# Side-chain substitutions in a minibinder against a Streptomyces anti-sigma factor antagonist

Our target is an anti-sigma factor antagonist from Streptomyces, or possibly one domain of it: MAVAGGIDYDTCDTLQQTLEITDPSLPRVVVDMRQVTFMDSSGINVLLAAYRAHRGAGGWLRLAGTTGAALRALQIVGLDTVIDCHETVDQALRA

Our starting design is a 66-residue minibinder: QFNLSRKQILEFAWLWKSHPEIYKNAKKRAASEIDDKYDAEYRDFLKSVVDAYEDNREEIEKEISQ

Predicted starting complex, target first:
């Protein structure tokens, strides 16, 4: 799944809906962050909530290609140590 | 200008209960002096969540223990 542009108060509802579990038998998702240019606290909360939901359902949520301001936002709150972050989508899928 | 929701506070509380070292670092960053405007907005956000969590800790921890 690919995300682009800014993730903020105005756009985070769309991301939340996209990350909702539709197949509870094996909820596995890679969020492609390569085109995400910034992220505020709303985006952080959406990712954390989705990570928790996927983990709780026996699956996983992983990030790929997180850089720049989005990576700094994750690092400031410490989520980069909790959510698996990989350089590429293929690496995140094979992890 | 952050409008903290109860859901945002609960998600961070769950994270901090699960990862106490992240909580320790969040408090440290919330108290730090930062000149970078972008990082300062995150510092202010972290301060707000820490304050809300600590002010309502007993209720919040009861709710996230499910």
């Amino acid at each position: 799944m690919a995300v682009a542009g800014g993730i903020d108060y105005d756009t985070c509802d769309t991301l939340q809906q996209t990350l909702e579990i539709t197949d509870p038998s094996l909820p596995r998702v890679v969020v492609d962050m390569r085109q995400v240019t910034f992220m505020d606290s709303s985006g952080i909360n959406v990712l954390l909530a989705a990570y928790r939901a996927h983990r709780g359902a026996g699956g996983w949520l992983r990030l790929a290609g997180t850089t720049g301001a989005a990576l700094r936002a994750l690092q400031i709150v410490g989520l980069d140590t909790v959510i698996d972050c990989h350089e590429t989508v293929d690496q995140a899928l094979r992890a | 200008q952050f409008n903290l929701s109860r859901k945002q506070i609960l998600e961070f509380a769950w994270l901090w209960k699960s990862h106490p070292e992240i909580y320790k670092n969040a408090k440290k960053r919330a108290a730090s002096e930062i000149d970078d405007k972008y990082d300062a907005e995150y510092r202010d956000f972290l301060k707000s969540v820490v304050d809300a969590y600590e002010d309502n800790r007993e209720e919040i921890e009861k709710e996230i223990s499910q």

Let's get our bearings. The site on the target is mostly helical. It offers hydrophobic side chains, including I44, L48, I76, V77 and L79, along with polar S41 and N45, a loop running from F38 to D40, and the arginines R52, R55 and R72. The binder meets this surface with three helices and their neighboring loops.

Every structure and binding outcome I describe comes from computation, and none has been measured. We compare each variant with the best design so far, which I call the template.

## S5T

We begin in a binder loop with S5T, where the serine has no steady contact with the target. Relative to the template, the substitution leaves the predicted association essentially unaltered. Threonine finds no lasting partner either, which may be why its extra methyl group matters so little. We keep S5.

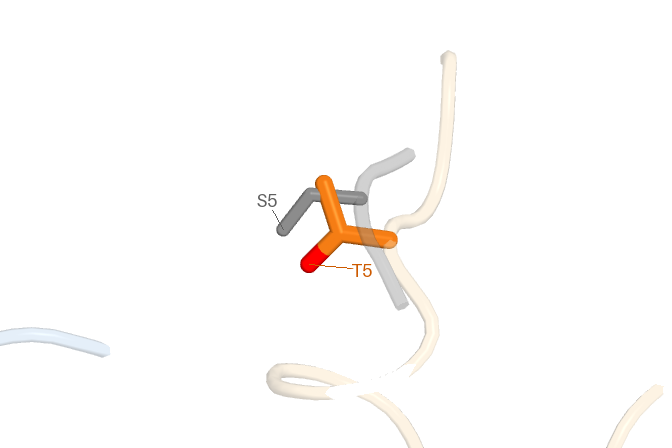
S5T, with the old side chain gray and the new one orange; target residues, blue in close-ups, are too distant to appear here. Only one of the repeated predictions is pictured each time, with dashes for its possible hydrogen bonds; the text counts only contacts that most of the models share.

## E41Y

E41Y replaces a glutamate in the binder's third helix that also lacks a steady target contact. Here's my read on it: probably a gain in predicted affinity. The tyrosine lies against target D40 and hydrogen bonds to the backbone of target S41. Elsewhere, binder F12 and F45 gain hydrophobic contacts, while L15, H19 and Y38 give up some interactions. Plausibly, a neutral ring suits the neighborhood of an aspartate better than another negative charge does. This variant becomes the template.

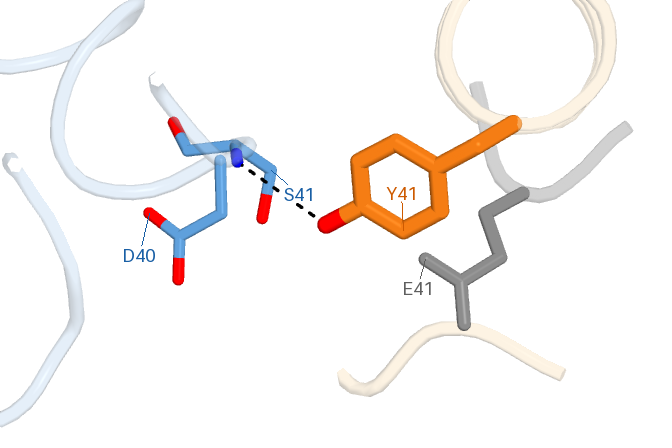
E41Y beside target D40 and S41.

## F12W

Now to the binder's first helix and F12W, where the phenylalanine rests on target L48. When we apply this substitution, modelled binding strengthens greatly. Tryptophan keeps L48, reaches target I44, V77 and L79, and hydrogen bonds to target N45. The larger ring appears to fill the hydrophobic surface more completely, and its NH offers a donor that phenylalanine lacks. We carry W12 forward with Y41.

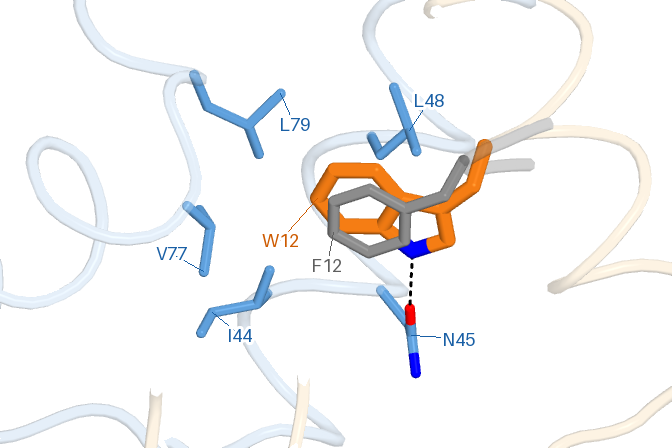
F12W among target I44, N45, L48, V77 and L79.

## F45I

F45I changes a third-helix residue that touches target S41, I44, N45 and V77. Given this substitution, the binder is expected to bind far worse. Isoleucine retains only S41, and binder W14 and R29 each lose an interaction. The missing ring may contribute, as may isoleucine's branching close to the backbone, which can be awkward in a packed helix. F45 stays.

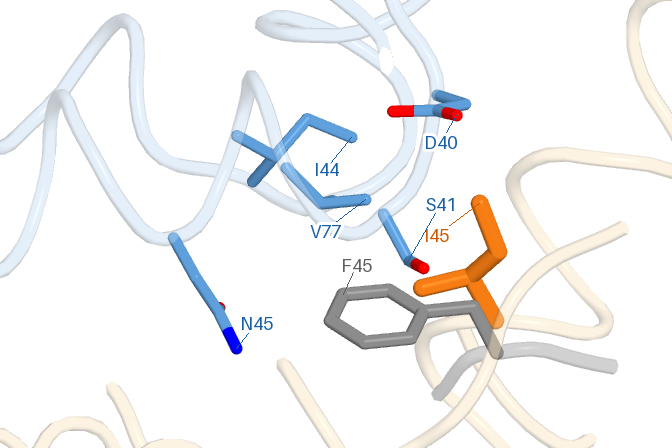
F45I with target D40, S41, I44, N45 and V77.

## L46Y

One position along, L46Y replaces a leucine nestled against target I76 and V77. Relative to the template, predicted binding deteriorates sharply. Yet tyrosine keeps both partners and adds a hydrogen bond to the V77 backbone, so the contacts don't explain the loss. My guess is that the ring is too bulky to sit comfortably. We keep the leucine.

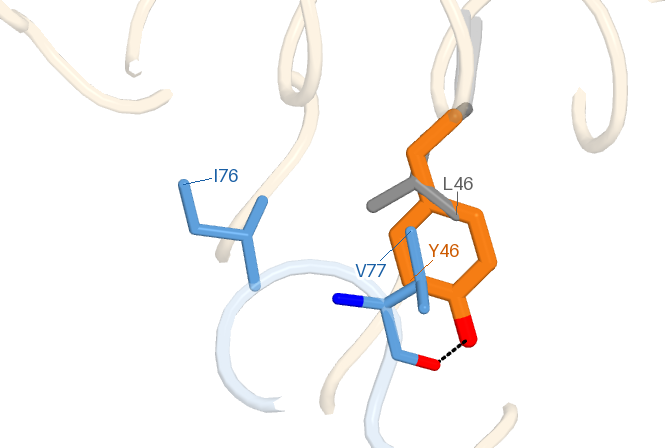
L46Y beside target I76 and V77.

## I22L

Consider I22L in the second helix, where isoleucine only grazes target V77, G78, T81 and V82. This substitution tends to leave computed binding alone. Leucine settles against V82, but exchanging similar side chains at such a lightly engaged position seems to count for little. The template stands.

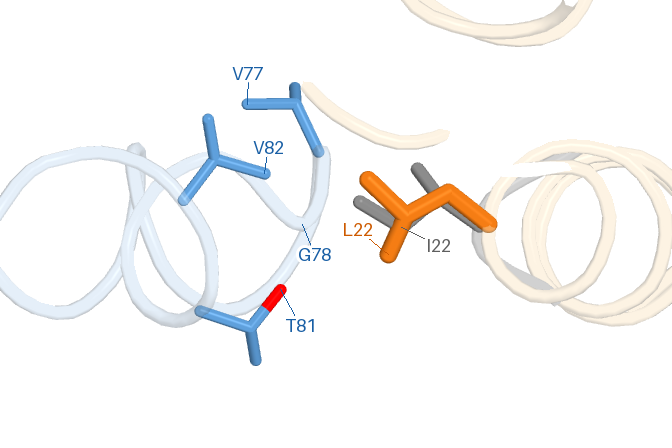
I22L near target V77, G78, T81 and V82.

## L46G

L46G removes the binder side chain that lies on target I76 and V77. Compared with the template, it weakens the predicted association. Glycine makes no steady contact, and binder R29 loses its hydrogen bond to the backbone of target Q75. Lost hydrophobic packing is a likely cause, and glycine's flexibility may loosen the helix too. L46 remains.

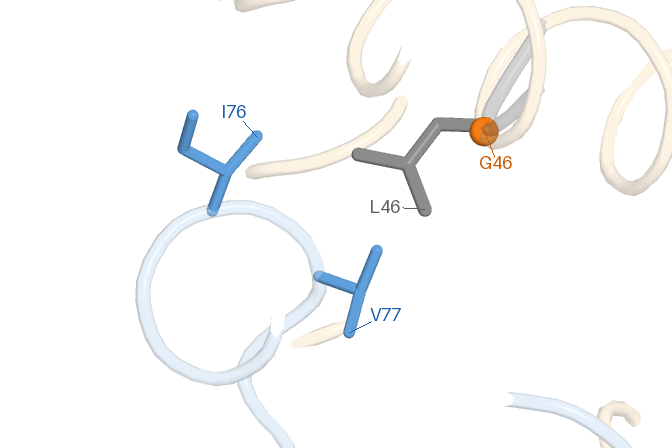
L46G with target I76 and V77.

## E11K

E11K reverses a charge in the first helix, where the glutamate leans on target L48 and A49. My read here: probably a large loss in predicted affinity. The variant cannot be placed reliably on the target, so I have no new contacts to describe. Target R52 forms a salt bridge with binder E11 in the starting design, which makes repulsion of the lysine a reasonable suspicion. We keep E11.

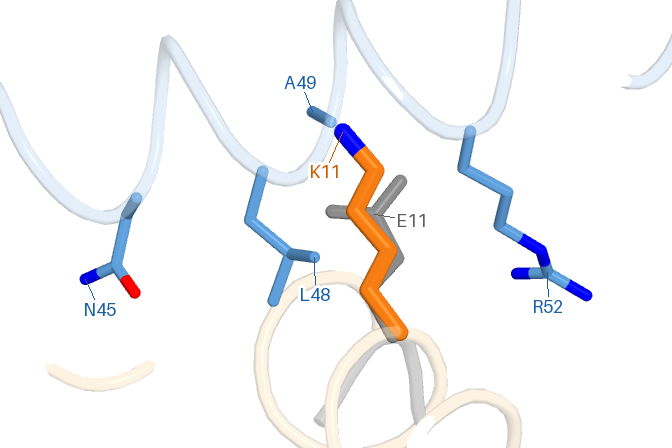
E11K laid onto the template's pose, with target N45, L48, A49 and R52.

## L46W

With L46W, we exchange the leucine against target I76 and V77 for tryptophan. Once that is applied, the computed hold on the target weakens greatly. Tryptophan touches V77 but loses I76, and binder R29 again lets go of the target's Q75 backbone. Both aromatic replacements cost more than glycine does, suggesting that excess bulk here is harder to accommodate than a gap. The template keeps leucine.

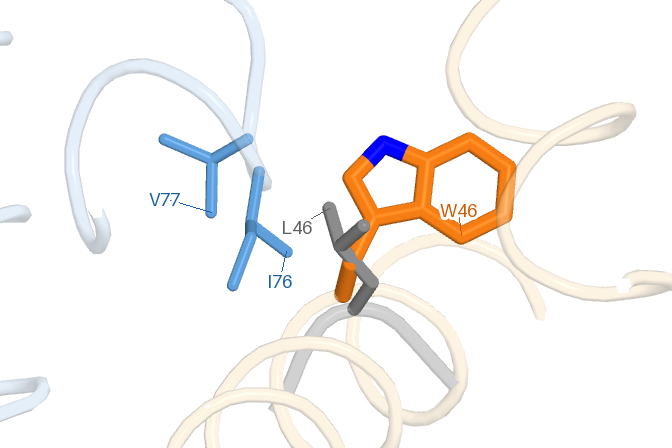
L46W next to target I76 and V77.

## Q8E

Q8E turns an amide into an acid where the first helix meets target N45. With this substitution, the binder is predicted to bind about as well as before. Glutamate still rests on N45, presumably because its shape is so like glutamine's, although binder H19 slips away from target V82. We stay with Q8.

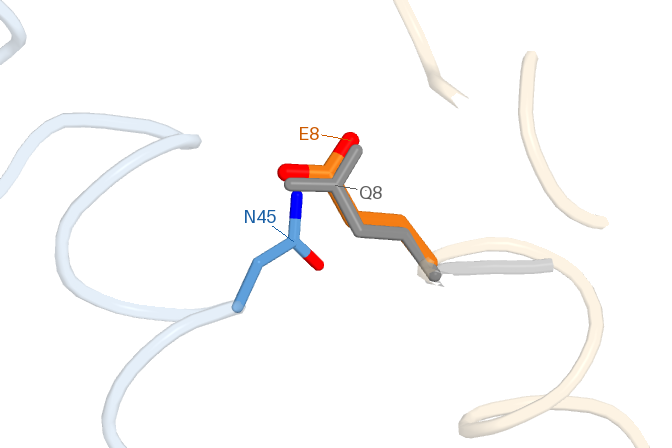
Q8E beside target N45.

## Y42D

Next is Y42D, in the third helix. The tyrosine contacts target I44, A73 and I76 and hydrogen bonds to the backbone of target M39. Against the template, modelled binding deteriorates badly. Aspartate retains only A73 and I76, and the salt bridge between binder D39 and target R72 disappears. A short, charged side chain probably pays heavily for shedding water in these hydrophobic surroundings. We set it aside.

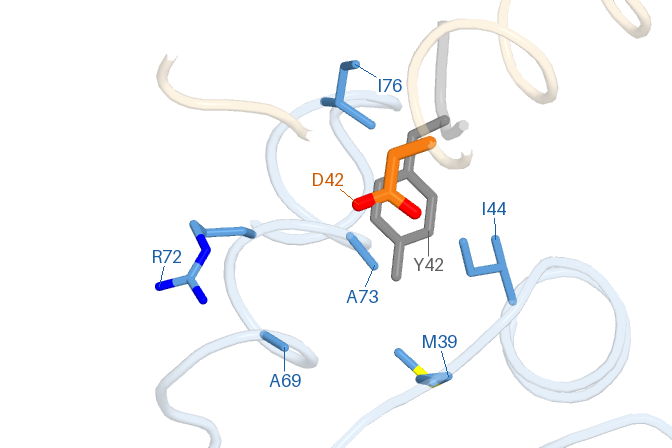
Y42D among target M39, I44, A69, R72, A73 and I76.

## Y42F

Now consider Y42F, which takes the hydroxyl off that same tyrosine, the one bonded to target M39 and lying on I44, A73 and I76. This tends to improve predicted binding. Phenylalanine gives up the hydrogen bond, keeps the packing and adds target D40 and V77. Meanwhile, binder Y38 gains hydrogen bonds to the backbones of target M39 and A69. I infer that the plain ring fits more snugly while Y38 takes over the polar role. F42 joins the template.

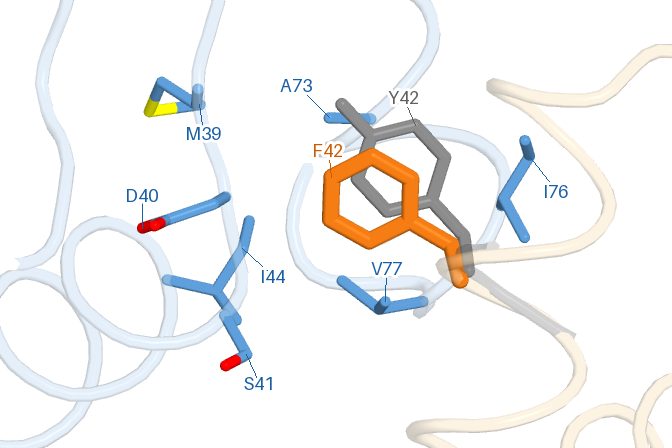
Y42F with target M39, D40, S41, I44, A73, I76 and V77.

## S18E

S18E replaces a first-helix serine that has no stable partner on the target. Relative to our new template, it does not appreciably alter the computed association. The glutamate does form a salt bridge with target R55, while binder F45 loses target I44. Water competes well for charged groups, so the new pair may bring little net benefit. S18 stays.

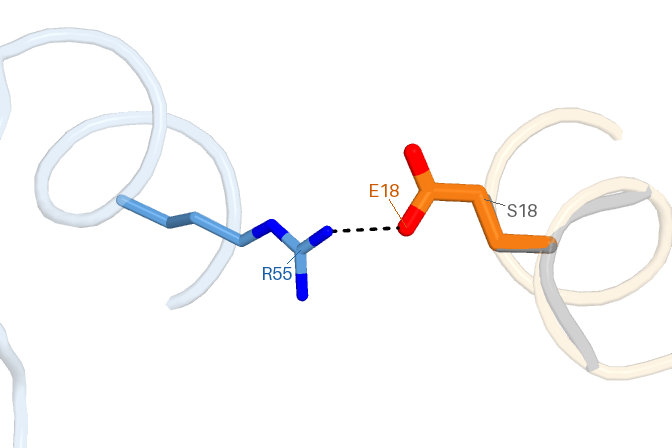
S18E beside target R55.

## W14K

W14K puts lysine in place of a first-helix tryptophan spread across target Y51, R52 and R55. Here's my read: probably no real difference in predicted affinity. Lysine contacts only R52, bringing like charges together, but binder E11 gains a salt bridge to that arginine. These effects may offset each other. We retain W14.

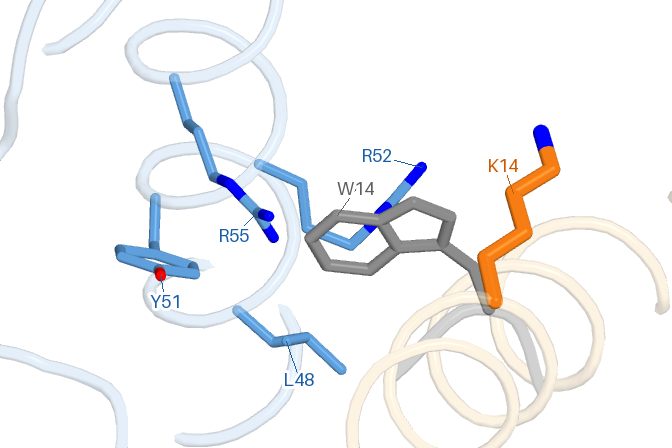
W14K near target L48, Y51, R52 and R55.

## F45L

F45L returns us to the binder ring that touches target S41, I44, N45 and V77. When it is applied, predicted binding persists nearly unchanged. Notice that leucine keeps only S41, just as isoleucine does, so those lost contacts cannot by themselves explain the F45I result. Leucine branches farther from the backbone and suits helices better, which may be the difference. The template keeps F45.

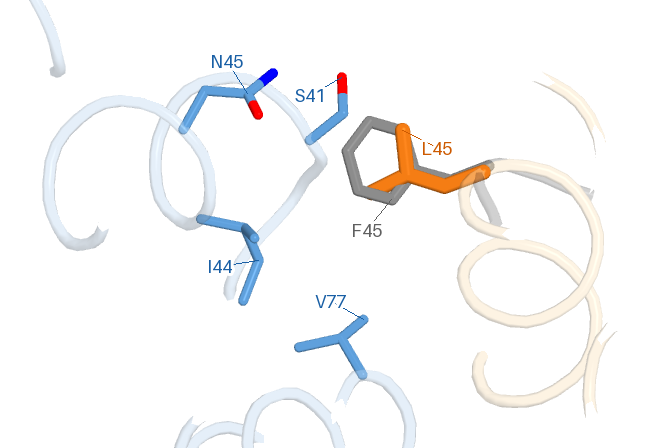
F45L with target S41, I44, N45 and V77.

## S65N

S65N sits near the binder's C terminus, where serine makes no sustained contact with the target. If the binder is given this substitution, it is expected to bind much the same. Asparagine likewise engages nothing steadily, so the position probably lies outside the interface. We leave it as serine.

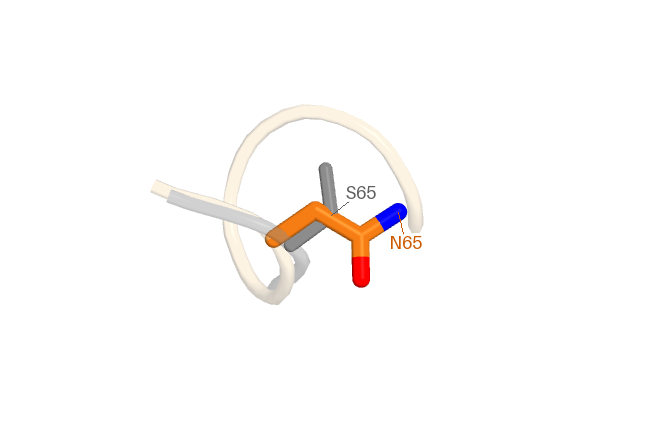
S65N, with no target residue near enough to be drawn.

## R29L

In the second helix, R29L replaces an arginine that lies along target I76 and hydrogen bonds to the backbones of target Q75 and I76. Relative to the template, modelled binding holds about level. Leucine preserves the packing on I76 without those bonds, suggesting that they add little overall. We keep R29.

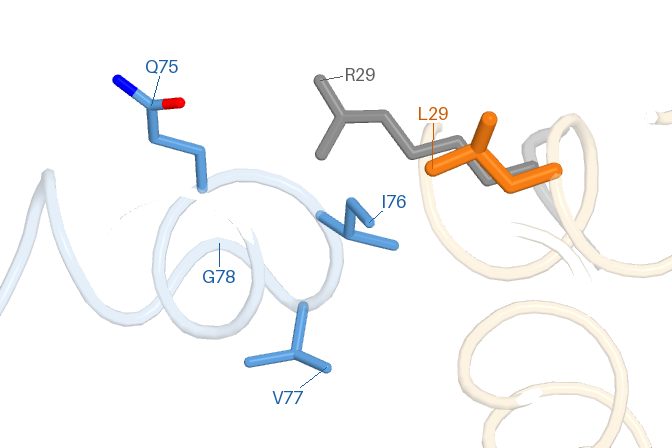
R29L near target Q75, I76, V77 and G78.

## F42N

Take F42N, which replaces the binder ring contacting target D40, I44, A73, I76 and V77. It tends to worsen computed binding. Asparagine hydrogen bonds to the backbone of target M39, while binder Y38 loses its own bond there, and of the ring's partners only I76 remains. A polar link apparently cannot replace that much hydrophobic packing. F42 stays.

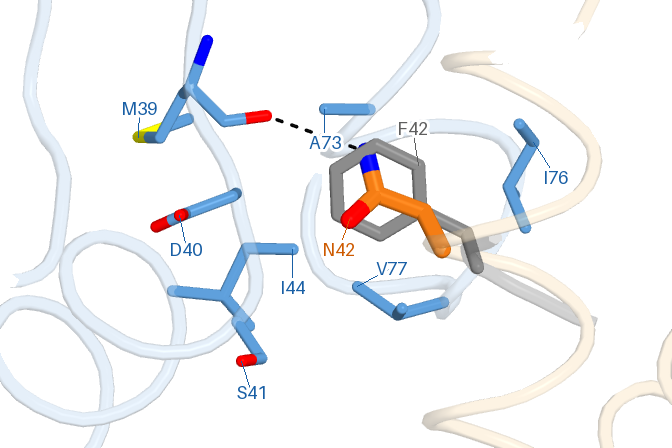
F42N among target M39, D40, S41, I44, A73, I76 and V77.

## E41Y, F12W and Y42F together

The best design in the series carries these three substitutions and is predicted to bind far better than the start, with a confidently modelled interface.

Here is its sequence: QFNLSRKQILEWAWLWKSHPEIYKNAKKRAASEIDDKYDAYFRDFLKSVVDAYEDNREEIEKEISQ

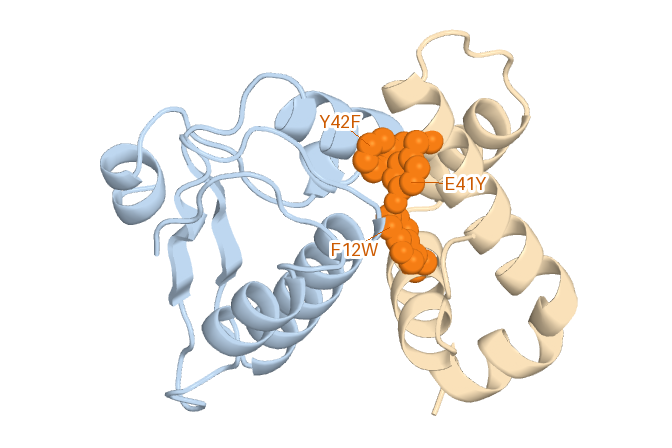
The whole final complex, with the target pale blue, the binder pale orange, and the side chains from F12W, E41Y and Y42F as orange spheres.

So what does this target want from a binder? The predictions favor well-fitted hydrophobic side chains over target I44, L48, I76 and V77. That means tryptophan at binder position 12, where it can also hydrogen bond to target N45, phenylalanine at 42, and leucine at 46. Binder position 45 accepts either phenylalanine or leucine.

Around that center, they favor tyrosine at binder position 41, facing target D40 and S41, and keeping glutamate at 11, near target R52. Binder Y38 supplies hydrogen bonds to the target's backbone and binder D39 pairs with target R72, though no variant tests either directly. Binder positions 5, 8, 14, 18, 22, 29 and 65 each tolerate the one substitution tried.

In the binder, the predictions argue against lysine at 11, small polar or acidic residues at 42, isoleucine at 45, and either glycine or a large aromatic ring at 46. They also caution against counting on an extra hydrogen bond or salt bridge alone. What they favor most is a side chain whose size and shape match the target's hydrophobic surface.